Biochemist: The target is a cytochrome c domain-containing protein from Pseudomonadota: MVKFSCMLVLSLSMSNAFAMDDAAILEQGRKLFQTDADPACAICHTLADAGTKGKIGPVLDVLKPSEERVLNALKNGKGGMPPFVDHLTADQMKILAKYVSTVTGGNNP

The starting antibody Fv, numbered sequentially along each chain, is: VH: QVQLVQSGAEVKKPGASVKVSCKGSGYTFTDYFIHWVRQAPGQRLEWIGEIFPLLDTKKYNQKFKGRVTLTVDISASTAYMELSSLRSEDTAVYYCARLDPSDDKLALDIWGQGTLVTVSS VL: DVVMTQSPLSLPVTPGEPASISCRSSQSLLRRWGFYIYNWYLQKPGQSPQLLIYGVSNRASGVPDRFSGSGSGTDFTLKISRVEAEDVGVYYCMQIRPDTDTFGQGTKVEIK

This is the structural model for those sequences.
């Protein structure tokens, strides 16, 4: 009974990991944006979903950047924004790009 | 043509409050931060705080903790700064200015004409 | 607490001659945050401040090319290659910061 229950729990855990979807991506992206990036995106950018108030970079709710535009800016920098390749993993950059574009409506041209 | 027009001079007693208005015209009011800066007689410029009208998000200089309230009326394209519990040291010219956060400029490019607030016993 | 220090505080100049104003920040925001935004403003007698230089070295619209900005780290300079009578007033450096924006004390430029 206990050993069989452990195997069922493991199957459910793998299903949850495999089902990491938009909600999990958005929550992780919000956390990265608020605090976990270095420098934190929050210091420079205003983004309503994240409750941030930065004025040093563009207000993202106004800019409404596409996922590709966010990812390119993170990889290569843009203007006064430095590249983040030495501060974020590739997966973290993809998560941020999806998060920002989704919560600002940038994927709906 | 782009301008910020502020309310007129005020004379107040210590302990009172003052509310200064700043009306923007000739541009999209909700796309720019409104900053508030003051200048006491013979003193340097001093940053008070900022508000982003579209989202009603605000930051304040800690020096003014609890005494300053920034608000906007989007329909009137007007920002307000209210300073409470006035002291003689609050005698200054109060300016509003705008900042374009969507531009790499990141500077106060347009300033209001200033509002003299005099606090005297 | 960031302190912005300008030098000189008073600068009498002869028209046609160059002028130079320096500004030093007590902290280098750049090393910690990767960003550093320095602006220069002119407040002519009886007027509101007006933007001269943004982003260390960029002239604002309508600003004559006799004005130039330079610098890095904690040390920044505004130069006027040939001072004109209309250039009198108080010049302020300013650092845009995530927490509190900070101005220098001002440099009063007068015709001598």
């Amino acid at each position: 009974m206990v050993k069989f229950s452990c195997m069922l729990v493991l199957s459910l855990s793998m299903s949850n990991a495999f089902a990491m979807d938009d909600a999990a991506i958005l929550e992780q992206g919000r956390k990265l944006f608020q605090t976990d990036a270095d420098p934190a995106c929050a210091i420079c950018h205003t983004l309503a979903d994240a409750g941030t108030k930065g004025k040093i970079g563009p207000v993202l709710d106004v800019l409404k950047p596409s996922e590709e535009r966010v990812l390119n800016a993170l990889k290569n920098g843009k203007g006064g924004m430095p590249p983040f390749v030495d501060h974020l993993t590739a997966d973290q950059m993809k998560i941020l790009a999806k998060y920002v574009s989704t919560v600002t409506g940038g994927n709906n041209p | 043509q782009v301008q910020l027009v502020q309310s007129g001079a005020e004379v107040k007693k210590p302990g009172a409050s003052v509310k200064v208005s700043c009306k923007g015209s000739g541009y999209t009011f909700t796309d720019y931060f409104i900053h508030w800066v003051r200048q006491a007689p013979g003193q340097r410029l001093e940053w008070i705080g900022e508000i982003f009208p579209l989202l009603d998000t605000k930051k304040y200089n800690q020096k003014f903790k609890g005494r300053v309230t920034l608000t906007v009326d989007i329909s009137a394209s007007t920002a307000y700064m209210e300073l409470s519990s006035l002291r003689s040291e609050d005698t200054a010219v109060y300016y509003c200015a705008r900042l374009d956060p969507s531009d790499d400029k990141l500077a106060l490019d347009i300033w209001g004409q200033g509002t003299l607030v005099t606090v005297s016993s | 607490d960031v302190v912005m220090t300008q030098s000189p505080l008073s600068l009498p100049v002869t028209p046609g001659e160059p002028a130079s104003i320096s500004c030093r920040s007590s902290q280098s925001l750049l090393r910690r945050w990767g960003f550093y935004i320095y602006n220069w403003y002119l407040q002519k007698p009886g007027q509101s401040p007006q933007l001269l230089i943004y982003g260390v070295s960029n002239r604002a619209s309508g600003v004559p090319d006799r004005f130039s900005g330079s610098g890095s780290g904690t040390d920044f300079t505004l130069k006027i290659s040939r001072v004109e009578a209309e250039d009198v007033g108080v010049y302020y450096c300013m650092q845009i910061r995530p927490d509190t924006d900070t101005f220098g004390q001002g440099t009063k430029v007068e015709i001598k």

Structural biologist: All the structures and outcomes here are computed predictions, untested by experiment.

Biochemist: The first step is light Phe35Tyr, in CDR-L1, where the phenylalanine rests against target Gly80. What is the expected binding outcome?

Structural biologist: Likely impaired relative to the starting design, which remains our reference. The variant has no reliable pose, so contacts cannot explain the cost of the added hydroxyl.

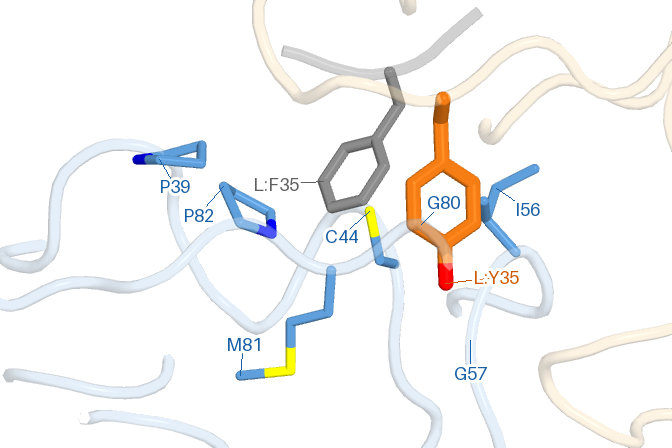
Light Phe35Tyr, with the old side chain gray, the new one orange and target residues, including Pro39, Cys44 and Gly80, blue. In every panel, a dashed line is a polar contact in that particular model; the description keeps to bonds found in a majority of the models.

Biochemist: Heavy Leu106 in CDR-H3 touches target Ile56, and light Trp33 in CDR-L1 touches target Pro39. Briefly, what do heavy Leu106Met and light Trp33Phe together do to binding?

Structural biologist: They are predicted to impair it. The pose is uncertain, and this step cannot separate the two edits.

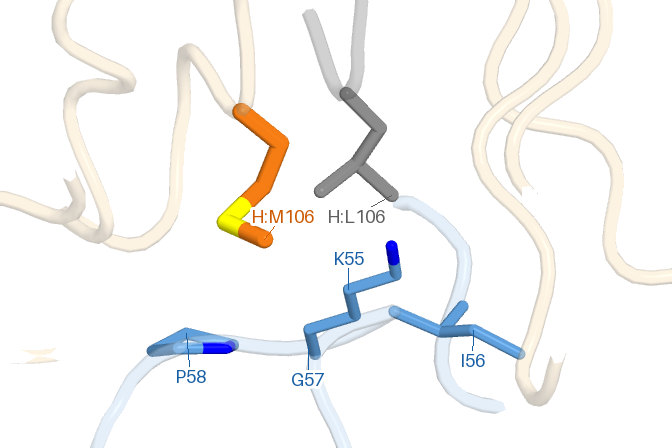
Heavy Leu106Met beside target Lys55, Ile56, Gly57 and Pro58.

Biochemist: In CDR-H2, heavy Phe52 meets target Val59 and Val62, while heavy Leu55 meets target Ala48 and Asp61. Do heavy Phe52Leu and Leu55Lys tighten or loosen the modelled complex?

Structural biologist: They loosen it greatly. A lysine near an aspartate might look attractive, but there is no dependable pose to show where it goes or which edit is responsible.

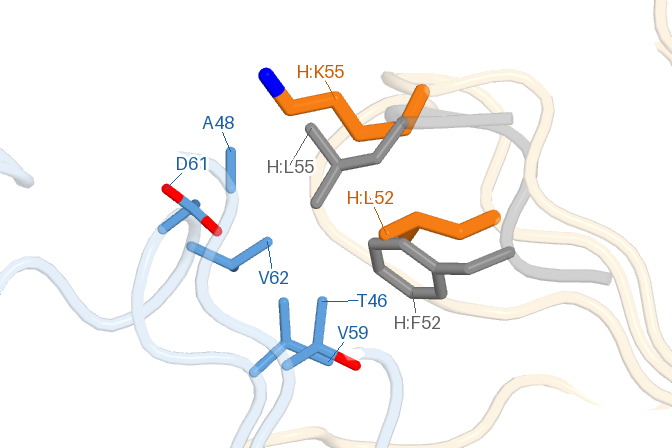
Heavy Phe52Leu and Leu55Lys with target Thr46, Ala48, Val59, Asp61 and Val62.

Biochemist: Heavy Ser102 in CDR-H3 just grazes target Pro58. Which is predicted to bind more tightly, the heavy Ser102Ile variant or the reference?

Structural biologist: The reference. A bulky, branched side chain may fit poorly there, though the variant cannot be placed well enough to tell.

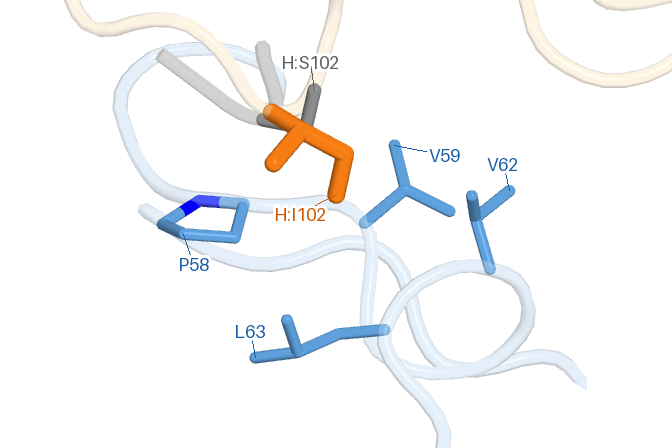
Heavy Ser102Ile near target Pro58, Val59, Val62 and Leu63.

Biochemist: Back to heavy Leu106, which lies against target Ile56. What is the expected outcome of heavy Leu106Thr?

Structural biologist: Likely much improved, and this becomes the reference. The threonine hydrogen-bonds to the backbone of target Ile56. Heavy Leu99 gains contact with target Lys55 and light Trp33 with target Asp38, while heavy Pro101 leaves target Val59. I infer that a smaller side chain lets this stretch of the target settle better, with the hydrogen bond as a possible extra.

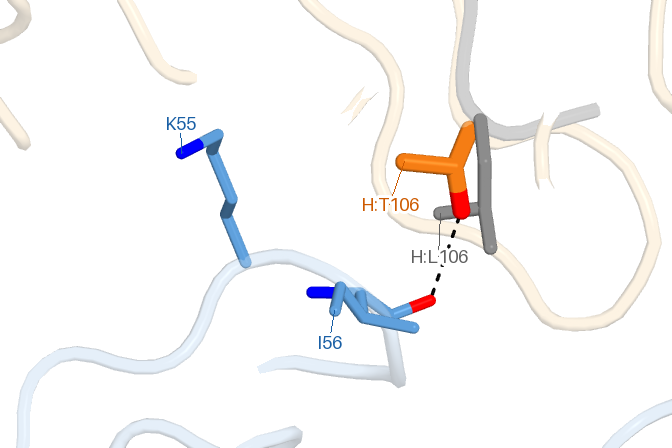
Heavy Leu106Thr beside target Lys55 and Ile56.

Biochemist: Light Pro98 in CDR-L3 sits against target Ile43 and Ile56. Briefly, light Pro98Leu and binding?

Structural biologist: The edit is predicted to impair it. Leucine keeps target Ile43 but loses Ile56. Heavy Leu99 also loses target Lys55, although heavy Pro101 gains packing and a backbone hydrogen bond with target Val59. Proline's compact ring may hold the loop in a shape that suits this hydrophobic patch.

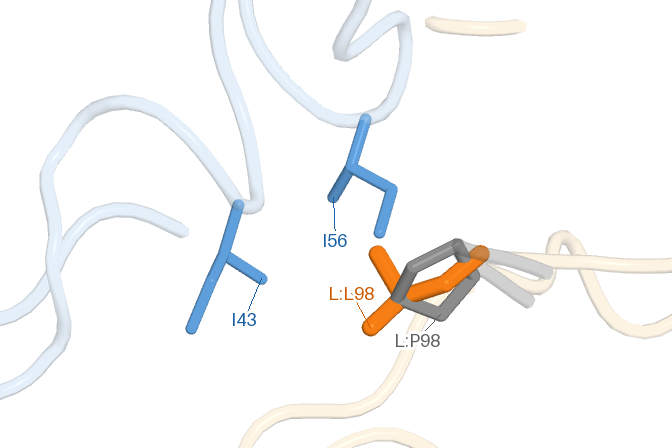
Light Pro98Leu with target Ile43 and Ile56.

Biochemist: Heavy Thr106 bonds to the backbone of target Ile56, and light Arg97 in CDR-L3 has a backbone hydrogen bond to target Lys55. Do heavy Thr106Ala and light Arg97Ser tighten or loosen the complex?

Structural biologist: Neither; modelled binding is about the same, so the reference stays. Both new residues make only glancing contact. Light Trp33 gains a hydrogen bond to target Asp38, and light Pro98 loses target Ile43. Small size may therefore matter more than the hydroxyl at heavy 106, though the two edits could offset each other.

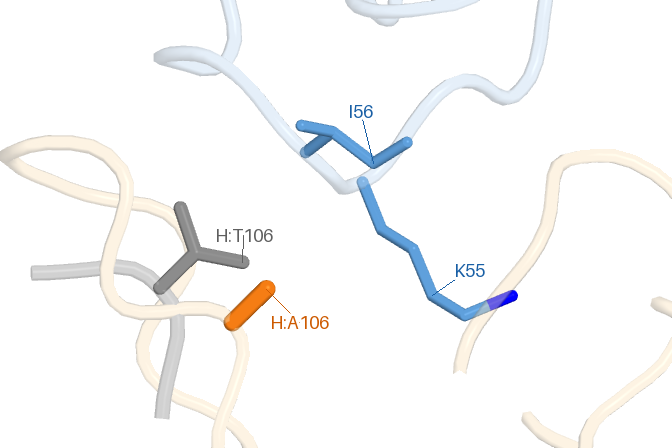
Heavy Thr106Ala beside target Lys55 and Ile56.

Biochemist: Heavy Pro101 in CDR-H3 now leans on target Lys55. Compare heavy Pro101Thr with the reference: which is expected to bind more tightly?

Structural biologist: The Pro101Thr variant, which becomes the reference. The threonine lightly brushes target Lys55, Gly57, Pro58 and Val59. Heavy Phe52 gains target Thr46, and heavy Lys59 is no longer close to the like charge of target Lys55. The benefit may be indirect, with a freer loop letting the interface adjust and ease that repulsion.

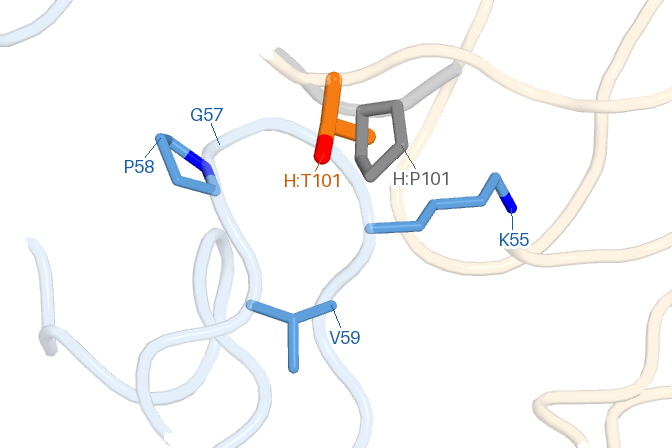
Heavy Pro101Thr with target Lys55, Gly57, Pro58 and Val59.

Biochemist: Light Tyr36 in CDR-L1 has no lasting contact with the target. What is the expected outcome of light Tyr36Lys?

Structural biologist: Likely comparable to the reference, and it is not carried forward. Neighbouring light Phe35 picks up target Cys44, but the lysine makes no consistent contact either, which probably explains the tolerance.

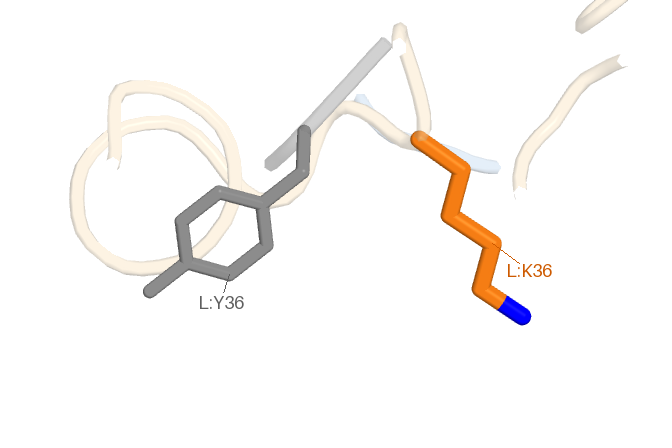
Light Tyr36Lys, with the old binder overlaid on the new pose and no target residue near enough to draw.

Biochemist: Heavy Lys58 in CDR-H2 only skims target Lys53. Briefly, heavy Lys58Thr and binding?

Structural biologist: No appreciable effect is predicted, so the reference stands. Threonine skims the same residue, suggesting that this side chain contributes little.

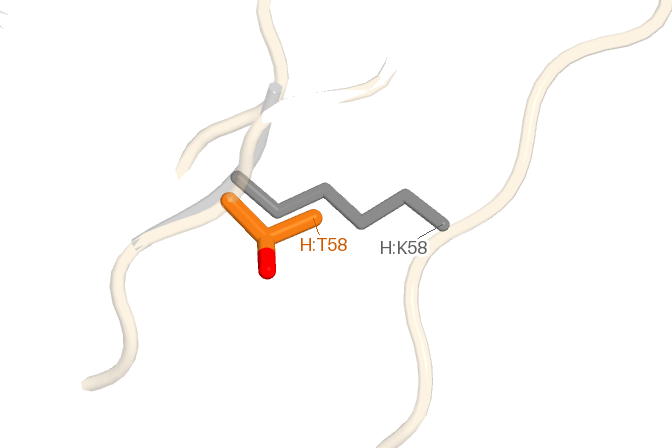
Heavy Lys58Thr, with no target residue close enough to show.

Biochemist: Heavy Phe52 now lies against target Thr46 and Val59. In the model, does heavy Phe52Val tighten or loosen the complex?

Structural biologist: It loosens it greatly. Valine has no stable contact with the target, and heavy Thr57 loses target Lys53, although heavy Leu54 and Leu55 gain target Asp61. Valine is probably too short to reach the surface that the ring covers.

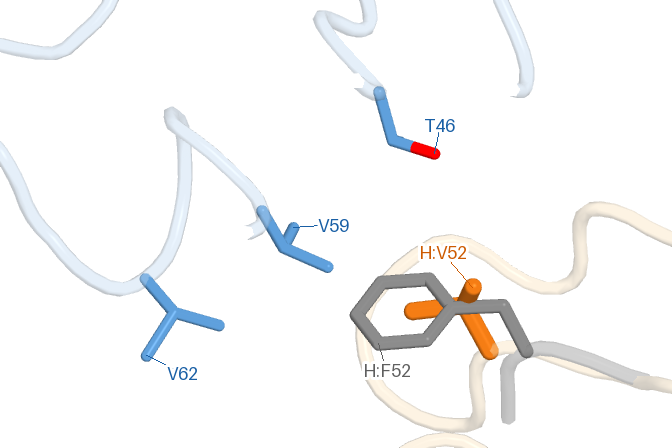
Heavy Phe52Val with target Thr46, Val59 and Val62.

Biochemist: Take that same heavy Phe52, on target Thr46 and Val59, and light Arg97, with its backbone bond to target Lys55. Which is predicted to bind more tightly, heavy Phe52Leu with light Arg97Ser, or the reference?

Structural biologist: The variant, so both edits enter the reference. Leucine keeps both contacts, apparently having the reach that valine lacks, while serine only grazes target Lys55 and Ile56. These contacts do not explain the gain, and neither edit can take the credit alone. The result does cast suspicion on heavy Leu55Lys in the earlier pairing, though the background differs.

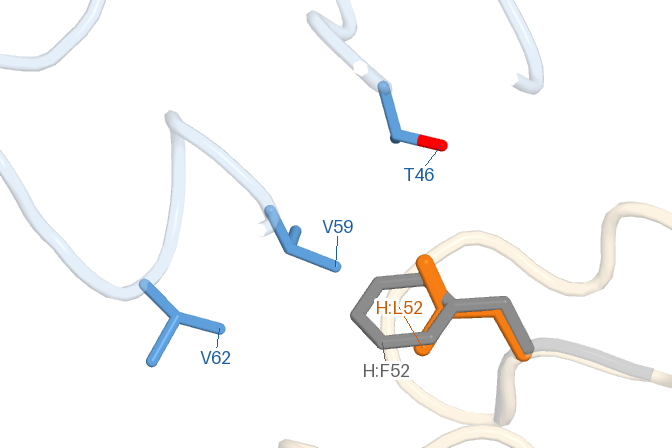
Heavy Phe52Leu with target Thr46, Val59 and Val62.

Biochemist: Light Trp33 rests on target Pro39. What is the expected outcome of light Trp33Phe by itself?

Structural biologist: Likely comparable to the reference, which keeps its tryptophan. Phenylalanine contacts target Asp38 and Pro39. Aromatic faces pack well against proline rings, and either seems to serve here. That hints at heavy Leu106Met as the trouble when those two edits come together.

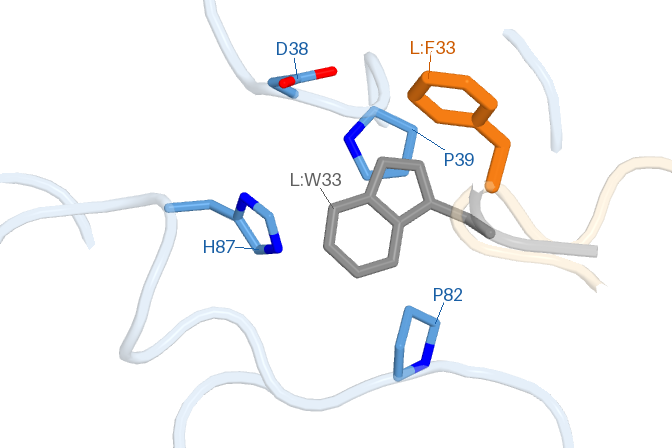
Light Trp33Phe with target Asp38, Pro39, Pro82 and His87.

Biochemist: And light Trp33Ser, replacing the same ring on target Pro39: briefly, what happens to binding?

Structural biologist: It is predicted to be severely impaired. Serine makes no lasting contact with the target, probably because it is too small and polar to cover the proline.

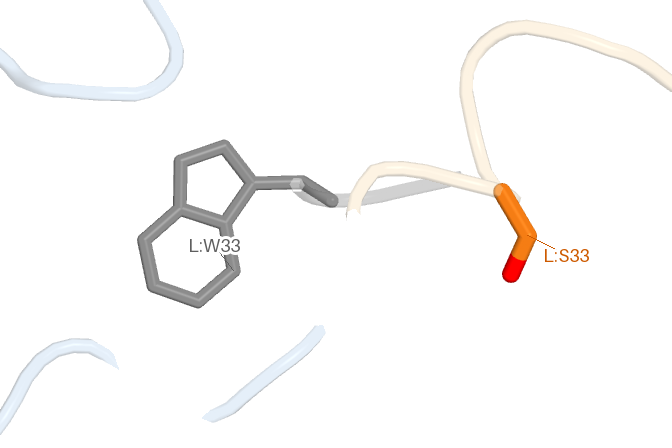
Light Trp33Ser, with the old binder overlaid on the new pose and no target residue within drawing range.

Biochemist: In CDR-L1, light Arg32 forms a salt bridge with target Asp38, next to light Trp33 on target Pro39. Do light Arg32Lys and Trp33Asn tighten or loosen the modelled complex?

Structural biologist: They loosen it greatly. Neither new residue holds a contact with the target, so the salt bridge goes even though the positive charge remains. Losing the ring could be enough, judging by the serine variant, but the share of each edit is unknown.

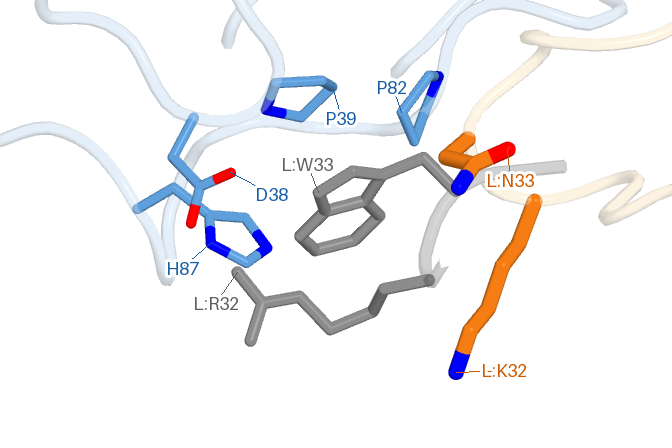
Light Arg32Lys and Trp33Asn with target Asp38, Pro39, Pro82 and His87.

Biochemist: Which design ranks best overall?

Structural biologist: The one carrying heavy Phe52Leu, Pro101Thr and Leu106Thr with light Arg97Ser. It is predicted to bind far better than the start, and its interface is modelled with confidence.

Its sequence is: VH: QVQLVQSGAEVKKPGASVKVSCKGSGYTFTDYFIHWVRQAPGQRLEWIGEILPLLDTKKYNQKFKGRVTLTVDISASTAYMELSSLRSEDTAVYYCARLDTSDDKTALDIWGQGTLVTVSS VL: DVVMTQSPLSLPVTPGEPASISCRSSQSLLRRWGFYIYNWYLQKPGQSPQLLIYGVSNRASGVPDRFSGSGSGTDFTLKISRVEAEDVGVYYCMQISPDTDTFGQGTKVEIK

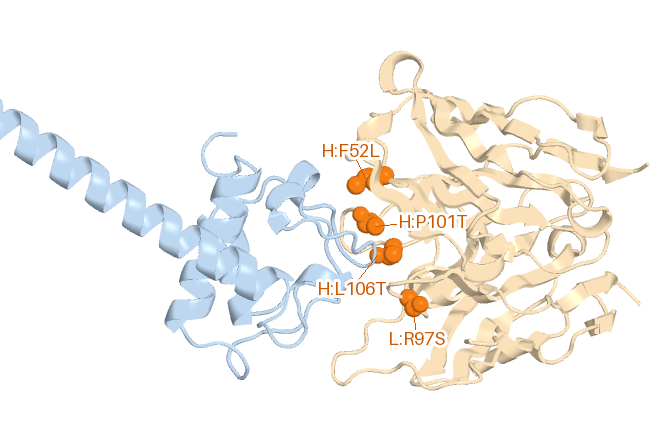
The whole final complex, with the target pale blue, the binder pale orange and the side chains that differ from the start as orange spheres.

Biochemist: So what does this target want from a binder?

Structural biologist: The predictions favor a close fit around the target loop from Lys53 to Val59. Target Lys55 forms salt bridges with heavy Glu50 and light Asp101, and is surrounded by heavy Phe33, His35 and Leu99 and light Ile96. No step varies those residues, so their importance is inferred from the structure.

Beside target Ile56, the predictions favor a small residue at heavy 106, where threonine can also bond to the backbone, and they prefer threonine to proline at heavy 101. Heavy 52 calls for a hydrophobic side chain long enough to reach target Thr46 and Val59, such as leucine or phenylalanine. On the light chain, they favor an aromatic ring at 33 over target Pro39, phenylalanine at 35, and proline at 98 against target Ile43. Light Arg32 seems worth keeping opposite target Asp38. Light 36 and heavy 58 look tolerant, and serine appears acceptable at light 97, though it is only seen in paired edits.

The predictions argue against valine at heavy 52, isoleucine at heavy 102, long side chains at heavy 106, small polar residues at light 33, tyrosine at light 35, leucine at light 98 and, less certainly, lysine at heavy 55.